Q: What are the target and the starting design, and how do they fit together?

A: The target is an OmpA family protein from an Actinomycetes bacterium: MSSVLIKQIKRTVRFAPLSAQLDAESTQILASAAKLVPKLATQVKVRAVGYVQPSALHGNDISLSTKRAHVVVAALRDKGIEGTYSVSGRELAAQRGAEARRVDITISFTATG

The starting binder is an antibody Fv: VH: DVQLKQSGPGLVQPSQSLSITCTVSGFSLSDYAVHWVRQSPGKGLEWLGVIYWNGIKYYNAAFISRLTISKDNSKSQVFFKMNSLQANDTGIYYCGRAGLRYEMDYWGQGTSVTVSS VL: DIQMTQTTSSLSASLGDRVTISCRASQDIFEDLNWYQQKPDGTVKLLIYYNDDLHSGVPSRFSGSGSGTDYSLTISNLEQEDIATYFCQQTYSNPYTFGGGTKLEIK

Modelled complex:
Amino acid sequence: MSSVLIKQIKRTVRFAPLSAQLDAESTQILASAAKLVPKLATQVKVRAVGYVQPSALHGNDISLSTKRAHVVVAALRDKGIEGTYSVSGRELAAQRGAEARRVDITISFTATG
Amino acid sequence: DVQLKQSGPGLVQPSQSLSITCTVSGFSLSDYAVHWVRQSPGKGLEWLGVIYWNGIKYYNAAFISRLTISKDNSKSQVFFKMNSLQANDTGIYYCGRAGLRYEMDYWGQGTSVTVSS
Amino acid sequence: DIQMTQTTSSLSASLGDRVTISCRASQDIFEDLNWYQQKPDGTVKLLIYYNDDLHSGVPSRFSGSGSGTDYSLTISNLEQEDIATYFCQQTYSNPYTFGGGTKLEIK
Repeated sequence: MSSVLIKQIKRTVRFAPLSAQLDAESTQILASAAKLVPKLATQVKVRAVGYVQPSALHGNDISLSTKRAHVVVAALRDKGIEGTYSVSGRELAAQRGAEARRVDITISFTATG
Repeated sequence: DVQLKQSGPGLVQPSQSLSITCTVSGFSLSDYAVHWVRQSPGKGLEWLGVIYWNGIKYYNAAFISRLTISKDNSKSQVFFKMNSLQANDTGIYYCGRAGLRYEMDYWGQGTSVTVSS
Repeated sequence: DIQMTQTTSSLSASLGDRVTISCRASQDIFEDLNWYQQKPDGTVKLLIYYNDDLHSGVPSRFSGSGSGTDYSLTISNLEQEDIATYFCQQTYSNPYTFGGGTKLEIK
């Protein structure tokens, strides 16, 4: 009997100020992550959480963080990752700067041990 | 090296205010949020609040009426003030630097607070 | 508020053992689960954040796992210095609540 293991792949992609566009480095990170998901994986869940550095237009902060997460999910979906997708944005990052302009991704799936 | 060093007030009388200063080094308060938590015999560890790098604050709703967190970035100091202390506020109070997932990645040494009548 | 439950308040084990400490959330916390070690002198250190990411300088014998509402910390090859109380914490939703702690003792 094979054991059932839950596996998690975690990645972070970062963005330029006020942007939700994926650069070449981010695109490569997402492609690499997608290749680690086995073709026979089941119960695939993708969670993307976006962050933003607050701006003077503070109503835009949640929209930008959520948009970043959507762009990442779309890119993963285009790589053929089938499963349940969860997208969210948090308004205020705990750290300023480049770390505030990111999406944290977790891909979870069930595989045989 | 990241360090958070706390002042130690010790003994506080009921209905009085508690003030703790957390002095940080190895990072800038203009770049990182700082959490406050306490540990008490009755309730264990409790998250009290956070002050963000841009000065925005969030408090645990149970404490918001009597808790003030503030800071002085140029002095690398975070200030904790809680009013109207009672016996069940006895415990150890900690500050800590916030990591990317809002964890406390480095903790102060703690400030032991006893509230006695 | 999200309640975090560590049903085992005290645990005894021998040097070299593998021990597992459990933590349950009252709702899905989407792997925003952290583990802390509190030494008897009150010193607290982060061990693991975001479910299974090891904090800088933490020995690899510490590992985290879980999803949804159920999480665990595993200590392999138990050492004398692992005598401590271990707390879980969720950082998914304000207030960022802690478990009640599990005190680990070496026989």

Residues are numbered sequentially along each chain. Every structure and outcome here is a computed prediction, not a laboratory measurement.

The heavy-chain loops wrap around the target's loop from E91 to R96, while the light-chain loops meet basic residues on its strands: K10, R47 and R90. Each mutant is compared with the current lead, initially this design.

Q: The first mutant has heavy-chain G99→D with light-chain D52→A and Y96→W. G99 grazes the target's A94 and Q95, D52 salt-bridges its K10, and Y96 hydrogen-bonds to its R90. What happens to complex formation?

A: It is predicted to be strongly disfavoured. No reliable pose emerges, so the new contacts are unknown. Alanine cannot pair with lysine, and aspartate may crowd the glycine's space.

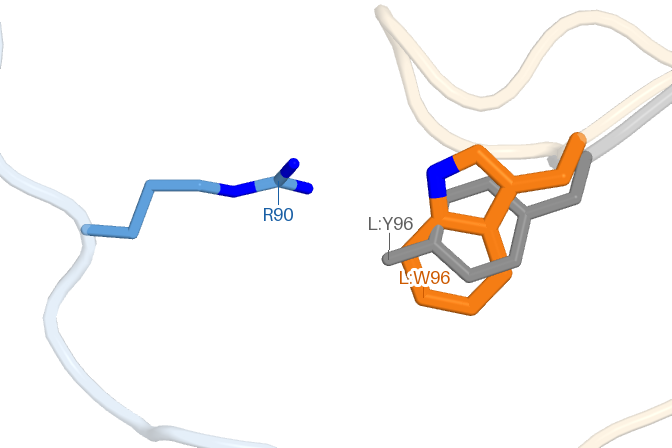
Light-chain Y96→W, overlaid on the earlier pose near target R90, with the old side chain gray, the new one orange and target residues blue. Dashes in these pictures mark polar contacts in a single prediction; the text goes by what most predictions agree on, which may be fewer bonds.

Q: Next come heavy-chain Y58→R and L100→P with light-chain Y50→H. Y58 skims target L92, L100 rests against target Q95, E99 and R102, and Y50 contacts target K10 and T106. Is this at least as good as the current lead?

A: Yes, it is predicted to surpass it and becomes the current lead. R58 salt-bridges target E91 and lies against L92. P100 keeps only a backbone hydrogen bond to target R102, and H50 holds K10 but loses T106. The new charge pair, or proline stiffening the loop, may outweigh the lost contacts.

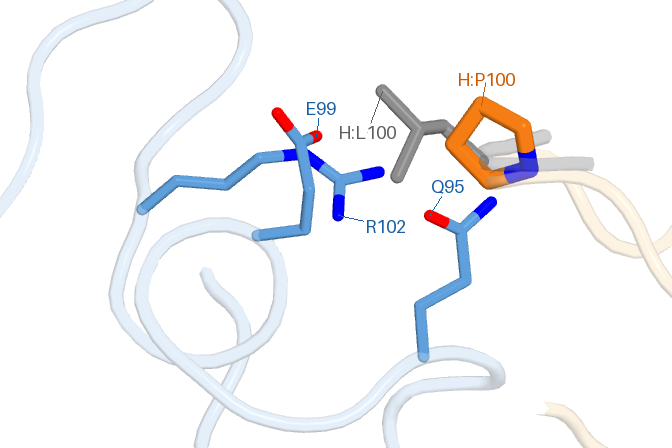
Heavy-chain L100→P beside target Q95, E99 and R102.

Q: Heavy-chain Y32 leans on target Q95, and heavy-chain R58 holds target E91 and L92. Do Y32→L and R58→K mature affinity?

A: No, predicted affinity stays about flat, and the lead stands. L32 still leans on Q95, and K58 keeps the salt bridge without the L92 contact. Bulk at 32 and positive charge at 58 seem sufficient.

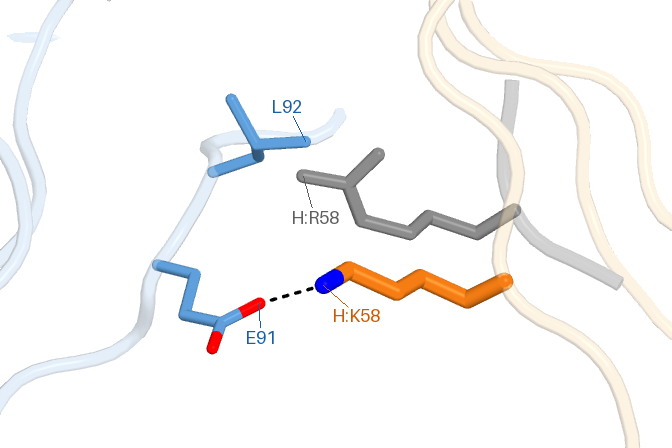
Heavy-chain R58→K beside target E91 and L92.

Q: Take heavy-chain R58→Y and P100→Q with light-chain E31→K. R58 pairs with target E91, P100's backbone bonds to target R102, and E31 brushes target Q8. Is binding more or less avid?

A: Far less avid, the model suggests, with no dependable pose. Losing the E91 pairing and the proline while bringing lysine to a basic surface could all contribute.

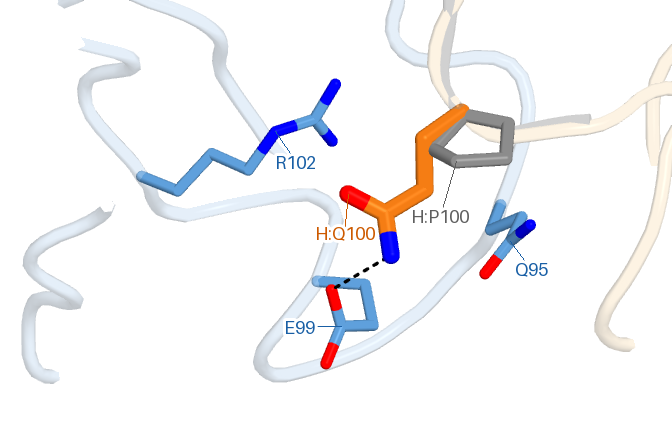
Heavy-chain P100→Q beside target Q95, E99 and R102.

Q: Now heavy-chain D31→E and R101→N with light-chain Y92→R. D31 holds target R96 by backbone and salt bridge, R101 pairs with target D104 despite nearby R90, and Y92 grazes that R90. Is the effect on affinity positive, negative or null?

A: Strongly negative, by prediction. E31 keeps only the backbone bond, N101 hardly reaches target Y51 and R90, and R92 hydrogen-bonds to target S88. That bond probably cannot repay two lost salt bridges.

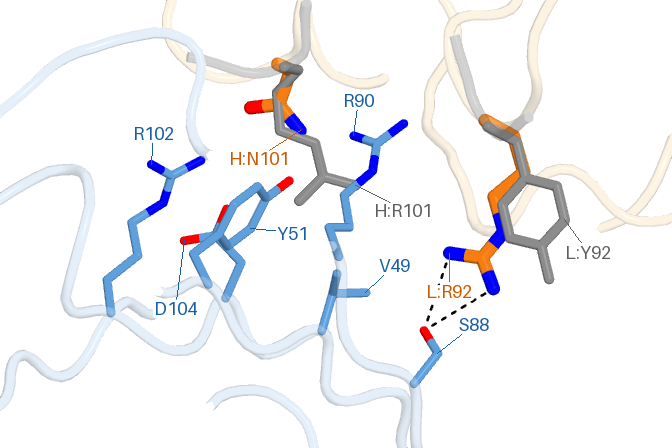
Heavy-chain R101→N and light-chain Y92→R near target Y51, S88, R90 and D104.

Q: Do heavy-chain Y32→T and R101→V, replacing the partners of target Q95 and D104, compromise binding?

A: Yes, predicted binding weakens. T32 only skims target A94 and Q95, and V101 only skims target R102 and D104. Heavy-chain A98 gains a backbone bond to Q95, but both new side chains look too short, and valine offers no charge.

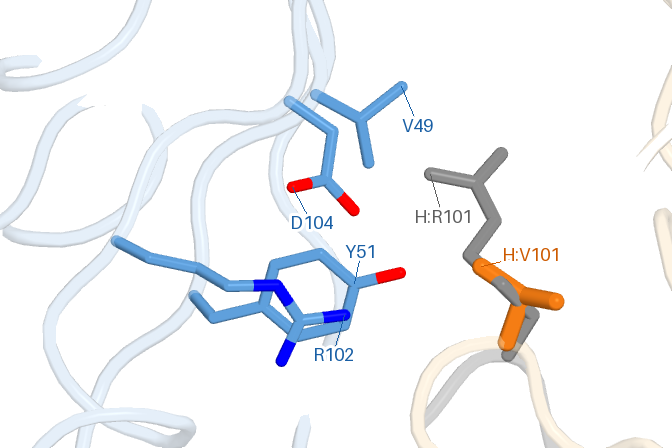
Heavy-chain R101→V near target Y51, R102 and D104.

Q: Consider heavy-chain S30→T with light-chain E31→D and Y92→E. S30 makes a backbone hydrogen bond with target R96, while E31 and Y92 lightly touch target Q8 and R90, respectively. How does complex formation respond?

A: It is predicted to be favoured, and this becomes the current lead. T30 merely brushes R96, but D31 hydrogen-bonds to Q8, and E92 salt-bridges target R47 and R90. An acid facing two arginines is a plausible source of the gain, though no swap is isolated.

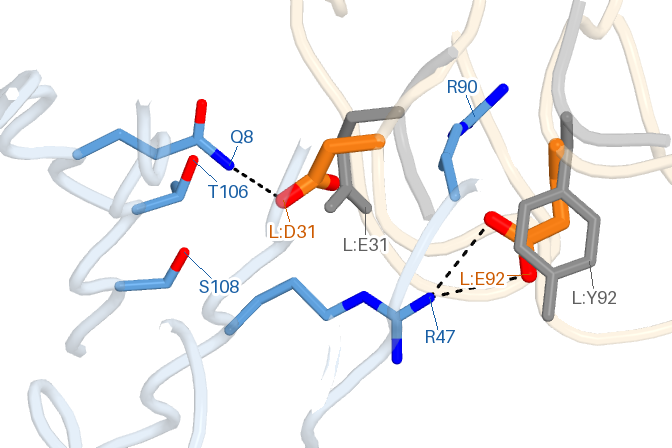
Light-chain E31→D and Y92→E near target Q8, R47 and R90.

Q: Heavy-chain A33 bonds backbone to backbone with target A94, heavy-chain R101 pairs with target D104, and light-chain N51 hydrogen-bonds to target Q8. Does a mutant with A33→P, R101→N and N51→Y measure up to the current lead?

A: No, it is predicted to fall far short, without a credible pose. Proline has no backbone NH to offer A94, and asparagine cannot form the salt bridge. The tyrosine's part is unclear.

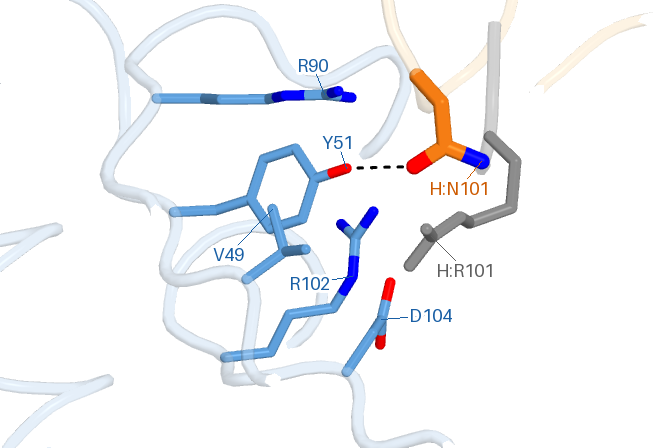
Heavy-chain R101→N near target Y51, R90, R102 and D104.

Q: Heavy-chain A98 and G99 graze target A94 and Q95, and light-chain D31 bonds to target Q8. Would A98→G, G99→S and D31→S mature affinity?

A: No, predicted affinity erodes sharply. G98 and S99 still graze A94, S31 keeps the Q8 bond, and light-chain H50 even gains one to target T106. The contacts do not explain the drop; the heavy-chain loop's shape may depend on glycine at 99.

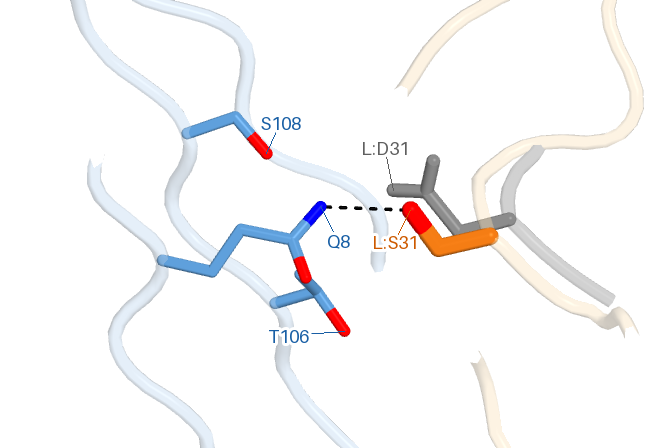
Light-chain D31→S beside target Q8, T106 and S108.

Q: Next are heavy-chain A33→F and Y102→H with light-chain D52→L. A33 sits against target A94, Y102 lies on target R90 and A94 and bonds to L92's backbone, and D52 pairs with target K10. Does the binder hold more or less avidly?

A: Much less avidly, it is predicted, and no convincing pose forms. Phenylalanine probably overfills alanine's space, histidine may not reach L92, and leucine offers K10 nothing polar.

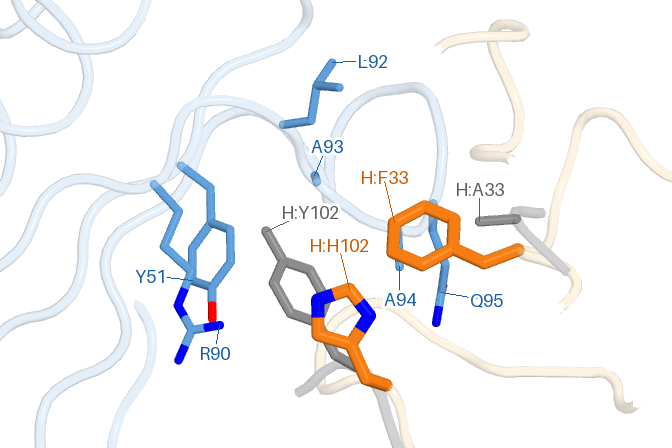
Heavy-chain Y102→H and A33→F, overlaid on the earlier pose near target R90, L92 and A94.

Q: Heavy-chain Y102→F changes that same tyrosine, and light-chain D32→E changes a salt-bridge partner of target R90. Which way does affinity move?

A: The predicted effect is negative. F102 keeps A94 but loses R90 and, lacking a hydroxyl, the L92 bond. E32 scarcely meets R90. Even conservative swaps seem to upset the geometry around this arginine.

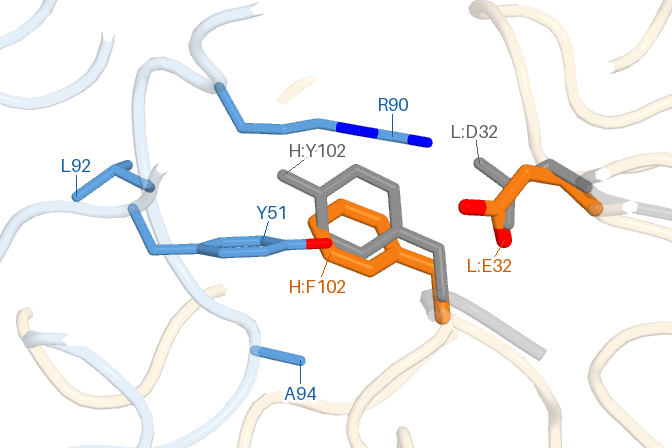
Heavy-chain Y102→F and light-chain D32→E near target R90, L92 and A94.

Q: Heavy-chain G99 brushes target A94 and Q95, and light-chain T91 makes a backbone hydrogen bond with target R90. Do G99→D and T91→I compromise binding?

A: Yes, severely, in the prediction. D99 grazes target A93, I91 loses the R90 bond, and the pose shifts: heavy-chain residues 31 to 33 slip by one residue along the target loop. Added bulk at either site may force that slip.

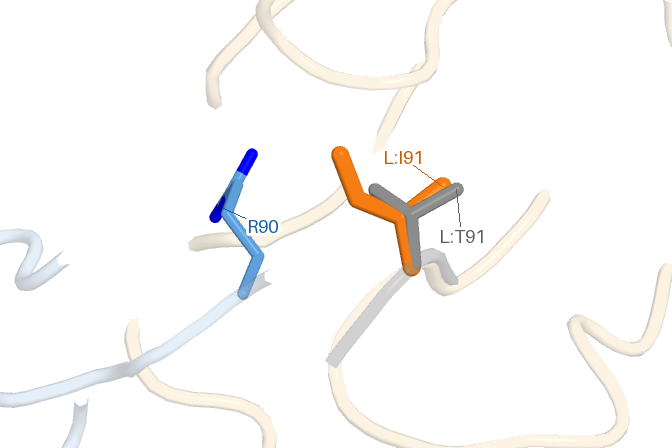
Light-chain T91→I near target R90, with the old binder overlaid on the new pose.

Q: Now heavy-chain Y52→M and W53→Y with light-chain H50→Y. Y52 covers target L92 to A94, W53 touches target Q53, P54, Q95 and R96 and bonds to A93's backbone, and H50 holds target K10. What is expected for complex formation?

A: It is predicted to be heavily disfavoured, with no trustworthy pose. Methionine may poorly replace the flat ring at 52, but the three swaps cannot be separated.

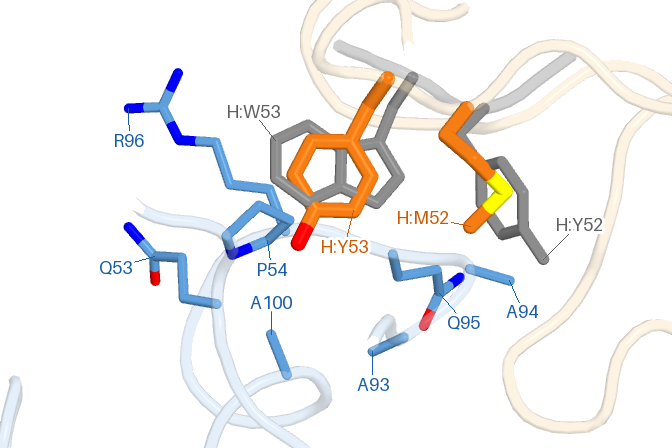
Heavy-chain W53→Y and Y52→M near target P54, A93, A94, Q95 and R96.

Q: Heavy-chain T30 skims target R96, heavy-chain Y32 leans on target Q95, and light-chain D53 salt-bridges target K10. Does a mutant with T30→F, Y32→F and D53→E reach the current lead's level?

A: Yes, it is predicted to roughly match it, so the lead stays. F30 gains packing and a backbone bond with R96, while F32 and E53 preserve the old contacts. The hydroxyl at 32 appears dispensable.

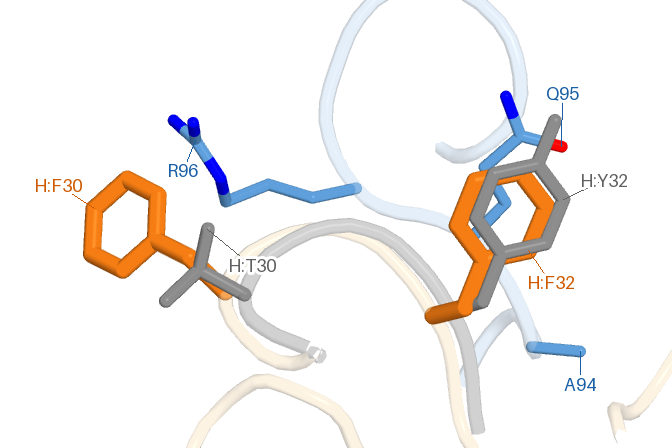
Heavy-chain Y32→F and T30→F beside target A94, Q95 and R96.

Q: Are heavy-chain R101→K with light-chain D31→R and H50→Y affinity-maturing? The old residues engage target D104, Q8 and K10, respectively.

A: No, modelled affinity falls. Yet K101 keeps the salt bridge and bonds to target Y51, R31 contacts target Q8 and S108, and Y50 adds target T106. Light-chain N51 loses its Q8 bond. Contacts alone explain little; swapping an acid for arginine near a basic surface may be the cost.

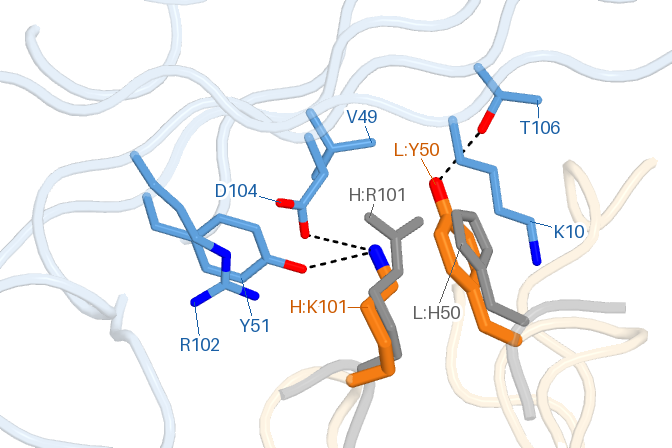
Heavy-chain R101→K and light-chain H50→Y near target K10, Y51, D104 and T106.

Q: Heavy-chain W53 spans target Q53, P54, A93, Q95 and R96, and light-chain D52 salt-bridges target K10. After W53→Y and D52→N, is binding more or less avid?

A: More avid, the prediction says, making this the current lead. Y53 gives up Q53 and the A93 bond but nestles against target P54 and A94 to R96. N52 hydrogen-bonds to target Q8 and K10, and light-chain H50 adds a K10 bond, though light-chain N51 loses Q8 and E92 loses R90. The reorganized polar network may help. W53→Y is evidently tolerable, so its earlier poor showing probably reflects the accompanying swaps.

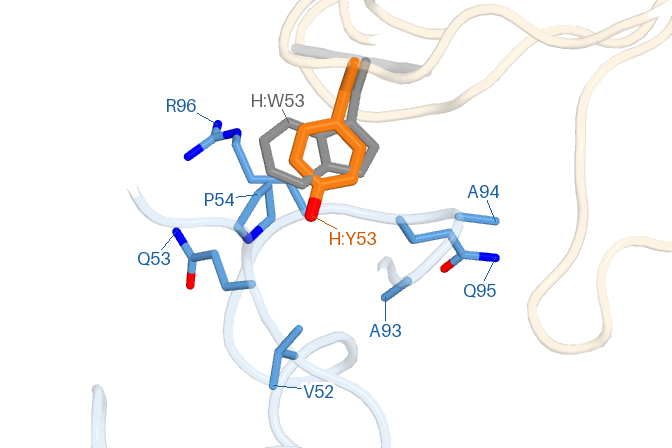
Heavy-chain W53→Y near target Q53, P54 and A93 to R96.

Q: Which design is best overall?

A: That last mutant, which is predicted to bind far better than the start, with a confidently modelled interface. It carries heavy-chain S30→T, W53→Y, Y58→R and L100→P, plus light-chain E31→D, Y50→H, D52→N and Y92→E.

Its sequence is: VH: DVQLKQSGPGLVQPSQSLSITCTVSGFSLTDYAVHWVRQSPGKGLEWLGVIYYNGIKRYNAAFISRLTISKDNSKSQVFFKMNSLQANDTGIYYCGRAGPRYEMDYWGQGTSVTVSS VL: DIQMTQTTSSLSASLGDRVTISCRASQDIFDDLNWYQQKPDGTVKLLIYHNNDLHSGVPSRFSGSGSGTDYSLTISNLEQEDIATYFCQQTESNPYTFGGGTKLEIK

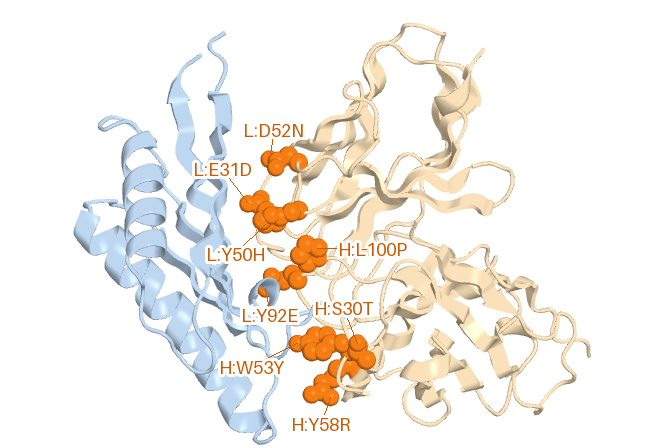
The final complex, with the target pale blue, the binder pale orange and side chains that differ from the start as orange spheres.

Q: What does this target want from a binder?

A: Since the swaps come in groups, single-position lessons are inferences. Around the target's E91 to R96 loop, the predictions favour heavy-chain aspartate at 31, a bulky residue at 32, alanine at 33, aromatic rings at 52 and 53, and a positive charge at 58. They also favour heavy-chain G99, P100, R101 facing target D104, and Y102 with its hydroxyl.

Opposite the target's Q8, K10, R47 and R90, they favour acidic or polar light-chain residues: D31, D32, H50, N52, an acid at 53, T91 and E92.

The swaps to avoid, by prediction, are positive charges at light-chain 31 or 92, nonpolar residues at light-chain 52, and replacements of heavy-chain A33, G99, R101 or Y102.